The starting design is a minibinder that lays two helices against a bacterial AMP-dependent synthetase/ligase domain-containing protein, shown here as what may be a single domain. All the structures and binding effects that follow are computed, and none has been measured.

The target sequence: MSEECRTSGGDDLRRNSANFAPLTPLTFIRWSAHACPNRTAVIHGARRFTWRETYARCRQLASGLATRGIGAGDTVAAMLSNTPEMYECHFAVPMLSAVLNALNTRLDAGAIAFMLHHGAAKAIFVDREFSDTIATVLAKVERRMLVVDIDDPEYTAASGELWVADVASGSR

The starting binder: GKNSYSVLQAYLMFLMAALKAAGLDNLSIDDPKVQKFLEKQLKEHDKLLEELENLPDDVKSVEVFVSIDPETGDMSMELVTSS

The two are predicted to dock like this:
């Protein structure tokens, strides 16, 4: 007996309605940072982040995306393992009124290219584990996307290493 | 370490469903009923994290079973491990 749980926030392309203020990941994460700031929220290997730290990291990631032109209505894709950065995308992307499309990591390059094209993704977060697959995908999409490489050893949510992939020159 | 973030994603996904089951999904985060409910569910989150942190090194897989009481929205989580 097993349970496989996935966050599929990419299927919800809308914010809450104007006459309804439901609890959302955003209101929860902000509340948790003030209500229980020092309690542990995330454990990954030796890394531990409190709710305050997690909220701060999410805000910093959202700010980094915003300064790079990601905003309301944009789609941000993620090809990530189960890491703190994947968690943080689920909060940071909605902070910009953008939509997260968390890709199934078992998809082949053709399926991913189709999804990025039809979803009109402007940015993609890529774990190093999937870099070769994504390089192939970007060559097929034939347009510029903001690429955020999470597997950089110096990466943090505030200072994530970002570059723009030129799919026409994906001969690296 | 390899299981910690996937468990957190599952928790958050079910937390939104739990709020709906409790009839709280249309209330403000500042509502005392919401805050009391969230504090209760965060205690369950803390227990789950403590169990994960204390797993023996020879555990090779962890499965999380989540149930939500359809009347109260209370979450129950159980870890099942295998070596």
């Amino acid at each position: 007996m097993s349970e496989e749980c996935r966050t599929s926030g990419g299927d919800d392309l809308r914010r809450n309605s104007a006459n309804f203020a439901p609890l959302t990941p955003l209101t929860f994460i902000r509340w948790s940072a003030h209500a229980c700031p020092n309690r542990t929220a995330v454990i990954h290997g030796a890394r531990r982040f409190t709710w305050r730290e997690t909220y701060a990291r999410c805000r910093q990631l959202a700010s980094g995306l915003a300064t790079r032109g990601i905003g309301a209505g944009d789609t941000v894709a993620a090809m990530l393992s189960n890491t703190p950065e994947m968690y943080e995308c689920h909060f940071a992307v909605p902070m910009l009124s953008a939509v997260l499309n968390a890709l199934n990591t078992r998809l082949d390059a053709g399926a991913i290219a189709f999804m990025l094209h039809h979803g009109a993704a402007k940015a993609i977060f890529v774990d190093r584990e999937f870099s070769d697959t994504i390089a192939t995908v970007l060559a097929k999409v034939e347009r510029r996307m903001l690429v955020v490489d999470i597997d950089d050893p110096e990466y943090t949510a505030a200072s994530g290493e970002l570059w723009v992939a030129d799919v026409a020159s994906g001969s690296r | 370490g390899k299981n910690s973030y996937s468990v957190l994603q599952a928790y958050l996904m079910f937390l939104m469903a739990a709020l709906k089951a409790a009839g709280l999904d249309n209330l403000s985060i500042d509502d005392p009923k919401v805050q009391k409910f969230l504090e209760k569910q965060l205690k369950e989150h803390d227990k789950l994290l403590e169990e994960l942190e204390n797993l023996p090194d020879d555990v090779k897989s962890v499965e999380v079973f989540v149930s939500i009481d359809p009347e109260t929205g209370d979450m129950s989580m159980e870890l099942v491990t295998s070596s």

The binder's Leu12, Leu15, Leu38 and Leu42 gather around target Phe28, and much of its second helix rests on target Trp31. Further along, binder Leu49 covers target Thr40, Ala41 and Ile43, while binder Asp46 and Glu53 form salt bridges with target Arg39 and Arg48. Each mutant is made from the best design so far and compared with it, and every substitution is in the binder.

What happens when Val34 changes to Ile?

Prediction: The mutant is expected to bind more weakly. Both side chains sit against target Leu23 from the second helix, so the extra carbon finds no new partner. Small gains appear elsewhere, and the contacts leave the decline unexplained.

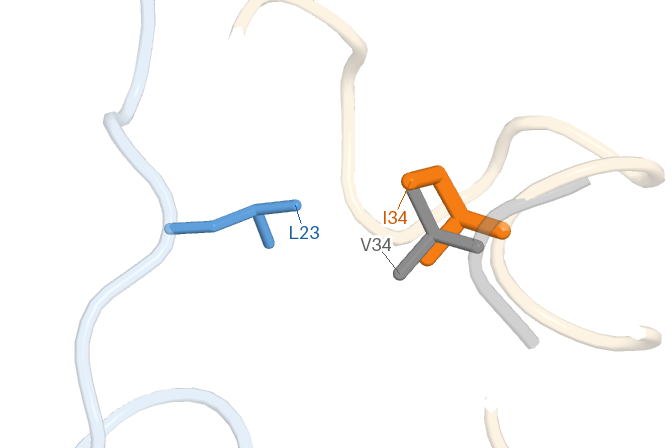
Val34 to Ile beside target Leu23, with the old side chain in gray, the new one in orange and the target in blue. These views use one predicted model apiece and draw its polar contacts as dashes; the description keeps to bonds found in a majority of the models.

What about Met13 to Trp, in the first helix?

Prediction: This mutant is also predicted to bind more weakly. Methionine has no lasting contact, whereas tryptophan reaches target His90. Meanwhile binder Leu8 loses target Val42, so the large ring may disturb how the helix sits.

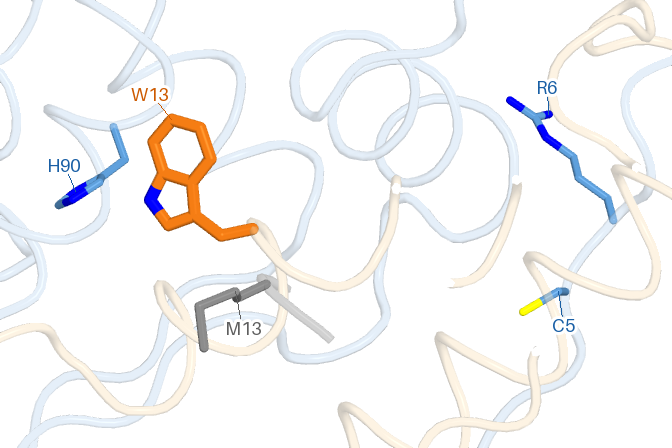
Met13 to Trp, with target Cys5, Arg6 and His90.

How do Leu8 to Val and Ala10 to Met fare together?

Prediction: Modelled binding is about the same. The shorter valine keeps target Val42 but gives up Tyr87, and position 10 has no stable partner either way. The starting design remains the best so far.

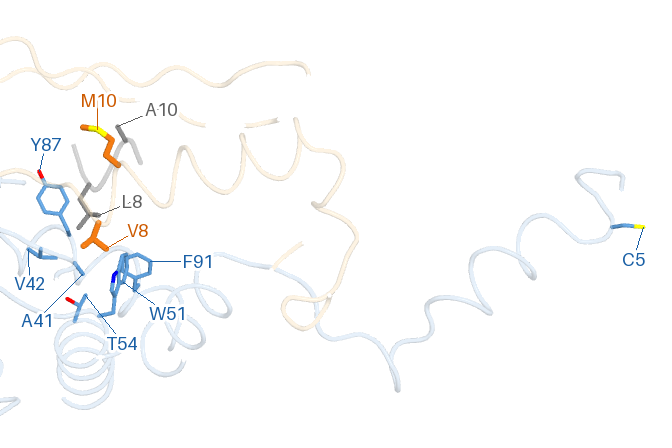
Leu8 to Val and Ala10 to Met, with target residues including Val42 and Tyr87.

And Leu8 to Phe with Leu49 to Glu?

Prediction: The pair is predicted to bind far more weakly, with no reliable placement on the target. A ring might crowd Leu8's spot at target Val42 and Tyr87, while a charge might suit Leu49's largely nonpolar patch poorly. Either could be responsible.

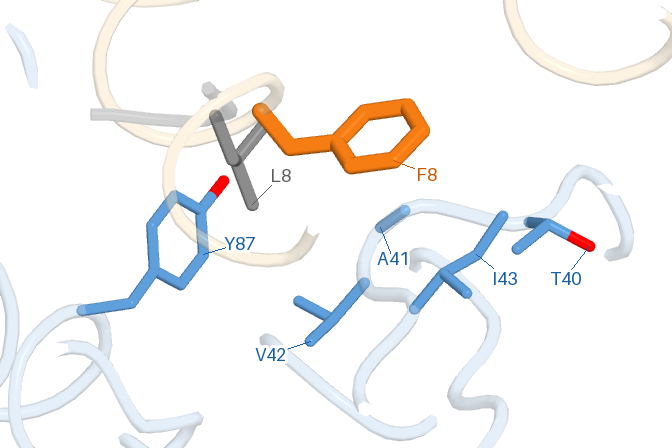
Leu8 to Phe, with target Val42, Tyr87 and their neighbors.

What does Gln9 to Met do?

Prediction: It is predicted to bind more tightly and becomes the best design so far. Glutamine only grazes target Asn82, Met86 and His90, while methionine settles against Tyr87 and His90. A flexible, nonpolar chain probably fits these rings better than an amide does.

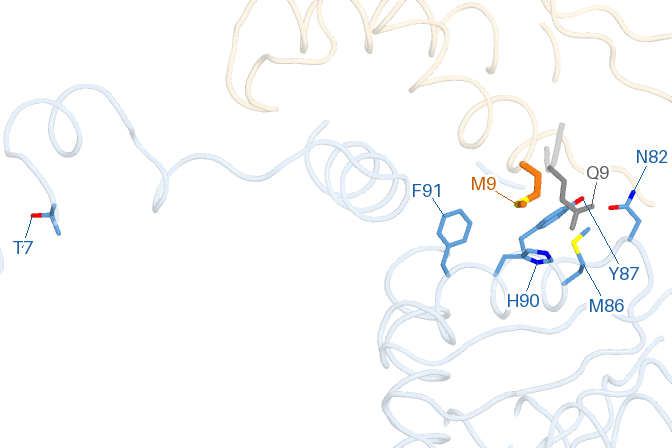
Gln9 to Met, with target residues including Met86, Tyr87 and His90.

Does Asn26 to Trp make a difference?

Prediction: Computed binding hardly moves, so Asn26 stays. This loop residue only brushes target Phe20, and tryptophan makes fuller contact with it. An added aromatic contact evidently need not improve a design.

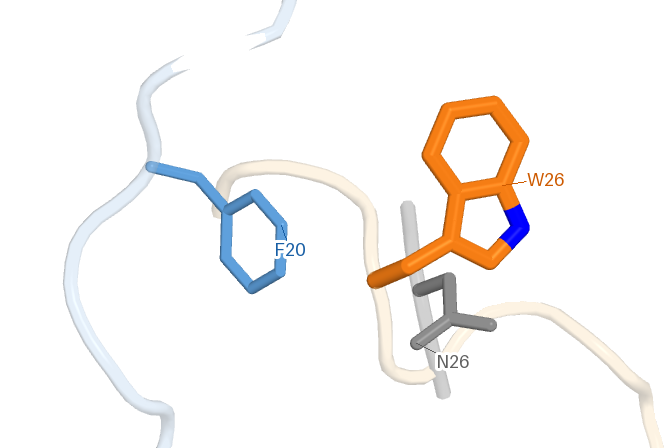
Asn26 to Trp beside target Phe20.

What follows from Ser4 to His with Leu42 to Asp?

Prediction: The mutant is expected to bind far more weakly, and its position becomes uncertain. Ser4 only skims target His44, but Leu42 lies against target Cys36 and Trp51. Burying a carboxylate there is a plausible cost, though the two substitutions cannot be separated.

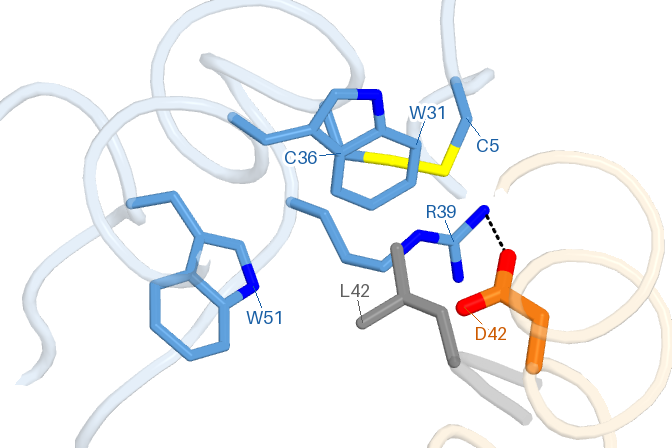
Leu42 to Asp, with target residues including Trp31, Cys36 and Trp51.

How about Leu15 to Arg with Leu49 to Gln?

Prediction: This combination is predicted to bind far more weakly and yields no trustworthy complex. Leu15 covers target Phe28, and Leu49 covers target Thr40, Ala41 and Ile43. Both replacements put polar groups where leucine was packed, and either may be to blame.

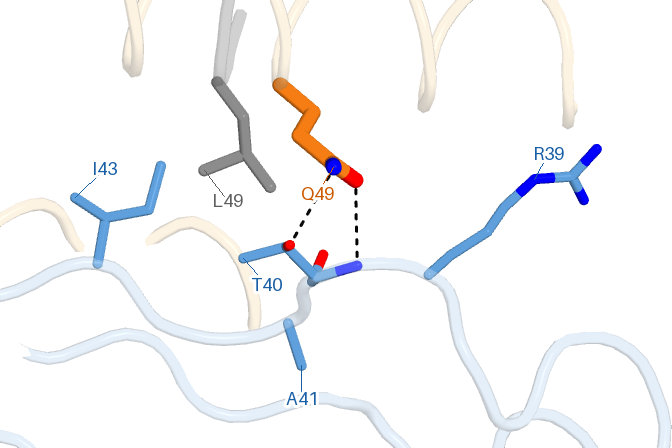
Leu49 to Gln, with target Arg39, Thr40, Ala41 and Ile43.

What comes of Gly1 to Arg and Leu38 to Tyr?

Prediction: Expected binding is essentially unchanged, and neither is kept. Tyrosine retains target Trp31, adds Phe28 and hydrogen bonds to Ser32. However, position 1 loses its backbone hydrogen bond to target Glu154, and binder Leu12 slips off target Phe28. Gains and losses may cancel.

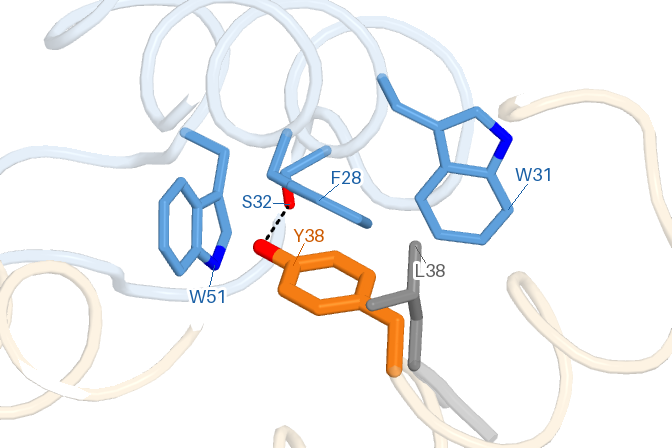
Leu38 to Tyr, with target Phe28, Trp31, Ser32 and Trp51.

What does Leu49 to Tyr do on its own?

Prediction: It is predicted to bind far more weakly, without a dependable binding position. This time one substitution is enough. The site over target Thr40, Ala41 and Ile43 accommodates leucine but may have no room for a rigid ring tipped with a hydroxyl.

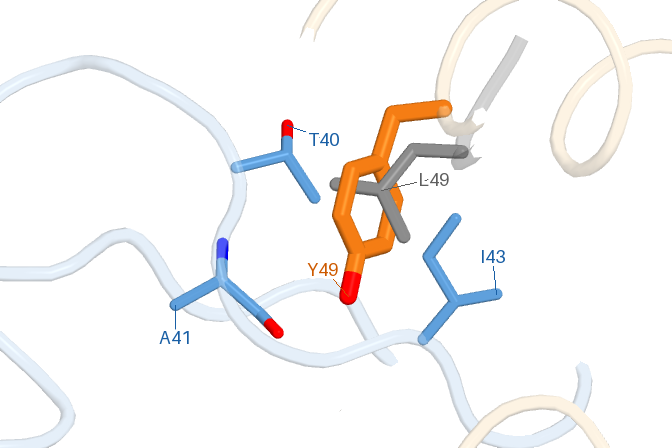
Leu49 to Tyr, with target Thr40, Ala41 and Ile43.

And Leu8 to Ala with Leu49 to Pro?

Prediction: Again the mutant is expected to bind far more weakly, with no clear placement. Alanine removes most of a side chain that now rests on target Trp51 and Tyr87. Proline may bend the second helix where it meets target Ala41 and Ile43. Their separate effects are unknown.

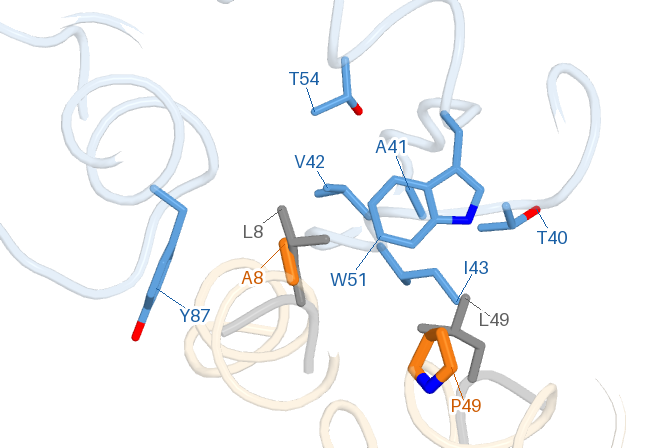
Leu8 to Ala and Leu49 to Pro, with target residues including Ile43, Trp51 and Tyr87.

How does Leu8 to Gln combine with Leu38 to Ile?

Prediction: Together they are predicted to bind far more weakly, leaving the complex ill defined. Glutamine brings an amide to leucine's spot on target Trp51 and Tyr87. Isoleucine branches closer to the backbone and could fit target Trp31 differently. Both explanations remain possible.

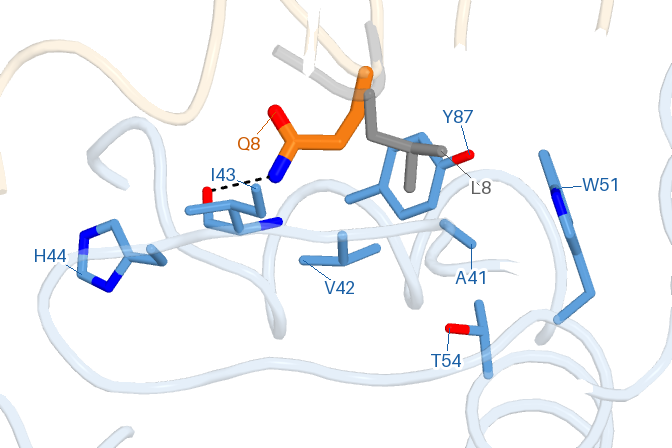
Leu8 to Gln, with target residues including Val42, Trp51 and Tyr87.

What about His45 to Tyr with Leu49 to Met?

Prediction: This mutant is predicted to bind more tightly, and both substitutions are carried forward. Tyrosine keeps histidine's hydrogen bond to the target Ala41 backbone and its contact with Trp51, and also presses on Ala41. Methionine touches leucine's old partners only lightly, while binder Leu52 picks up target Ile43 and binder Gln35 hydrogen bonds to target Trp31. The credit belongs to the pair.

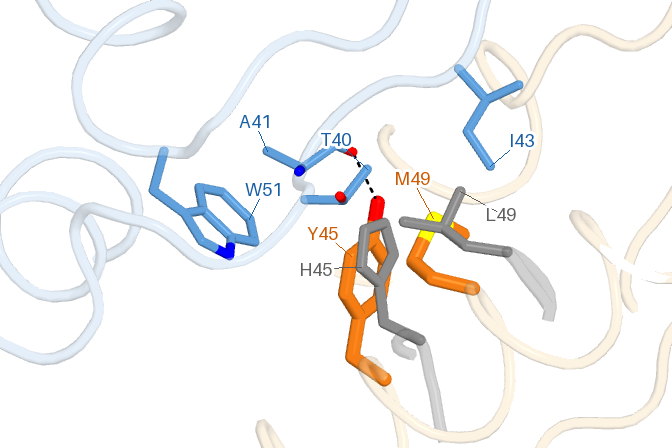
His45 to Tyr and Leu49 to Met, with target Thr40, Ala41, Ile43 and Trp51.

What happens with Ser28 to Tyr and Glu39 to Leu?

Prediction: Modelled binding stays about level, so neither is adopted. The loop tyrosine reaches target Phe20, where serine only grazes Asn19. Leucine keeps target Trp31 and adds Cys5 and Thr7. Possibly offsetting this, binder Met16 loses target Phe28 and the Gln35 hydrogen bond disappears.

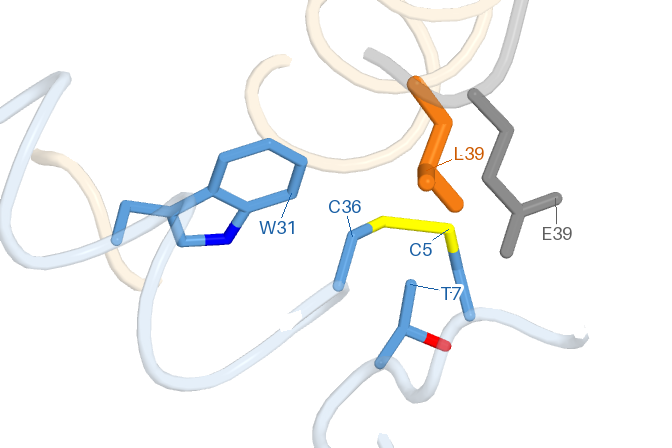
Glu39 to Leu, with target Cys5, Thr7, Trp31 and Cys36.

How do Ser6 to Glu and Tyr11 to Phe fare?

Prediction: The pair is expected to bind more tightly and becomes the best design so far. Glutamate just reaches target Asn82, where serine has no lasting contact at this stage. Without its hydroxyl, ring 11 shifts from target Trp51 to Phe28, which binder Leu42 also regains. Better nonpolar packing is a plausible cause, but neither substitution is tested alone.

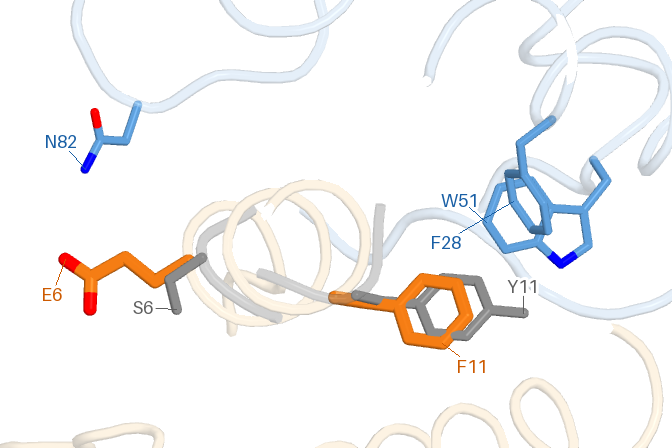
Tyr11 to Phe and Ser6 to Glu, with target Phe28, Trp51 and Asn82.

And Ser4 to Trp with Met9 to Ser?

Prediction: This mutant is predicted to bind more weakly and is set aside. Ser4 by now hydrogen bonds to the target Ile43 backbone, and tryptophan trades those bonds for contact with His44. Serine at position 9 touches target Tyr87 but lacks methionine's contact with His90. Either loss could matter.

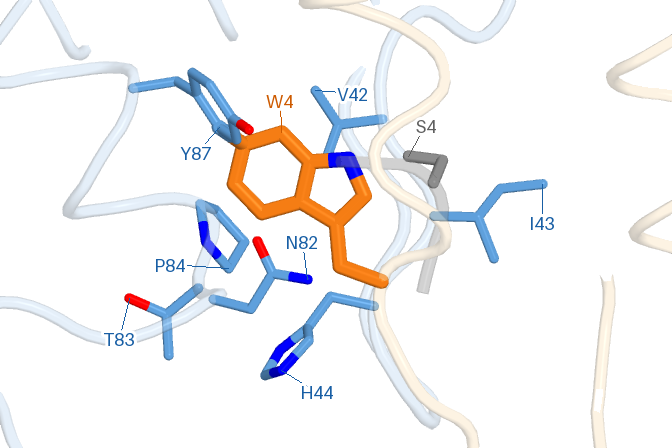
Ser4 to Trp, with target residues including Ile43, His44 and Asn82.

What do Asp25 to Lys and Glu39 to Tyr change?

Prediction: Computed binding is much the same, and neither is kept. Aspartate only skims target Leu23, while lysine hydrogen bonds to its backbone. Tyrosine extends from target Trp31 to Ala35 and Cys36. The contacts do not show why these additions bring no benefit.

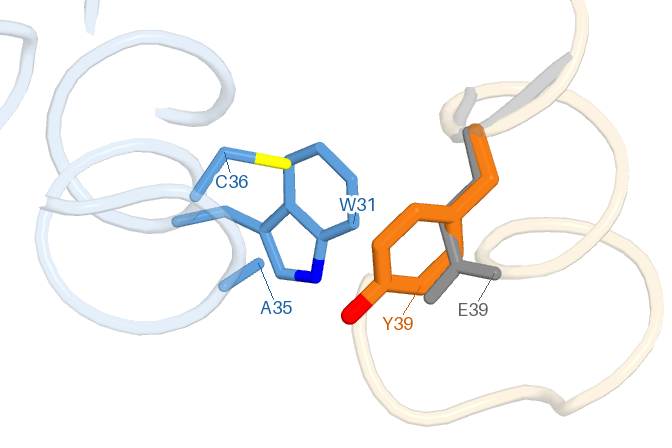
Glu39 to Tyr, with target Trp31, Ala35 and Cys36.

The best design overall carries Ser6 to Glu, Gln9 to Met, Tyr11 to Phe, His45 to Tyr and Leu49 to Met. It has a confidently modelled interface and is predicted to bind far more tightly than the starting design.

Its sequence: GKNSYEVLMAFLMFLMAALKAAGLDNLSIDDPKVQKFLEKQLKEYDKLMEELENLPDDVKSVEVFVSIDPETGDMSMELVTSS

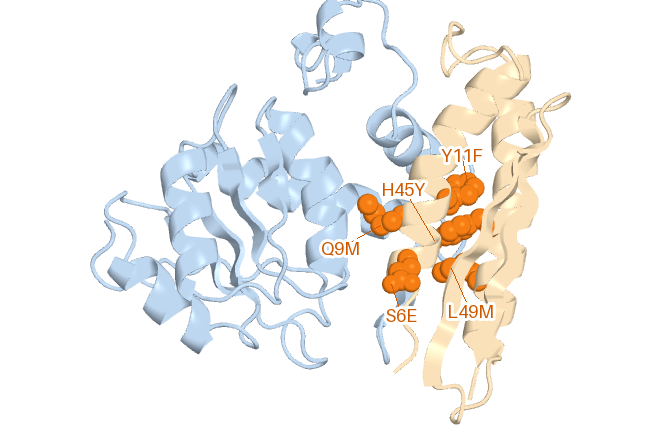
The final complex, with the target in pale blue, the binder in pale orange and the substituted side chains as orange spheres.

For this target, the predictions favor nonpolar cover over its aromatic surface. Binder Phe11 and leucines 12, 15, 38 and 42 surround target Phe28, with the last two also on Trp31. Binder Leu8 rests on target Trp51 and Tyr87, and a flexible methionine at position 9 suits target His90.

Along the target's strand, the favored arrangement is a small serine at position 4 bonding to the Ile43 backbone, a tyrosine at 45 bonding to the Ala41 backbone, and leucine or methionine at 49. Acidic binder residues 46 and 53 pair with target Arg39 and Arg48, though neither is varied here.

The predictions argue against tyrosine at 49, tryptophan at 13 and isoleucine at 34. Less directly, since these come only in pairs, they discourage polar or charged residues at 8, 15, 42 and 49, and proline at 49. Extra contacts from positions 25, 26, 28 and 39 bring no predicted gain in the mutants tried.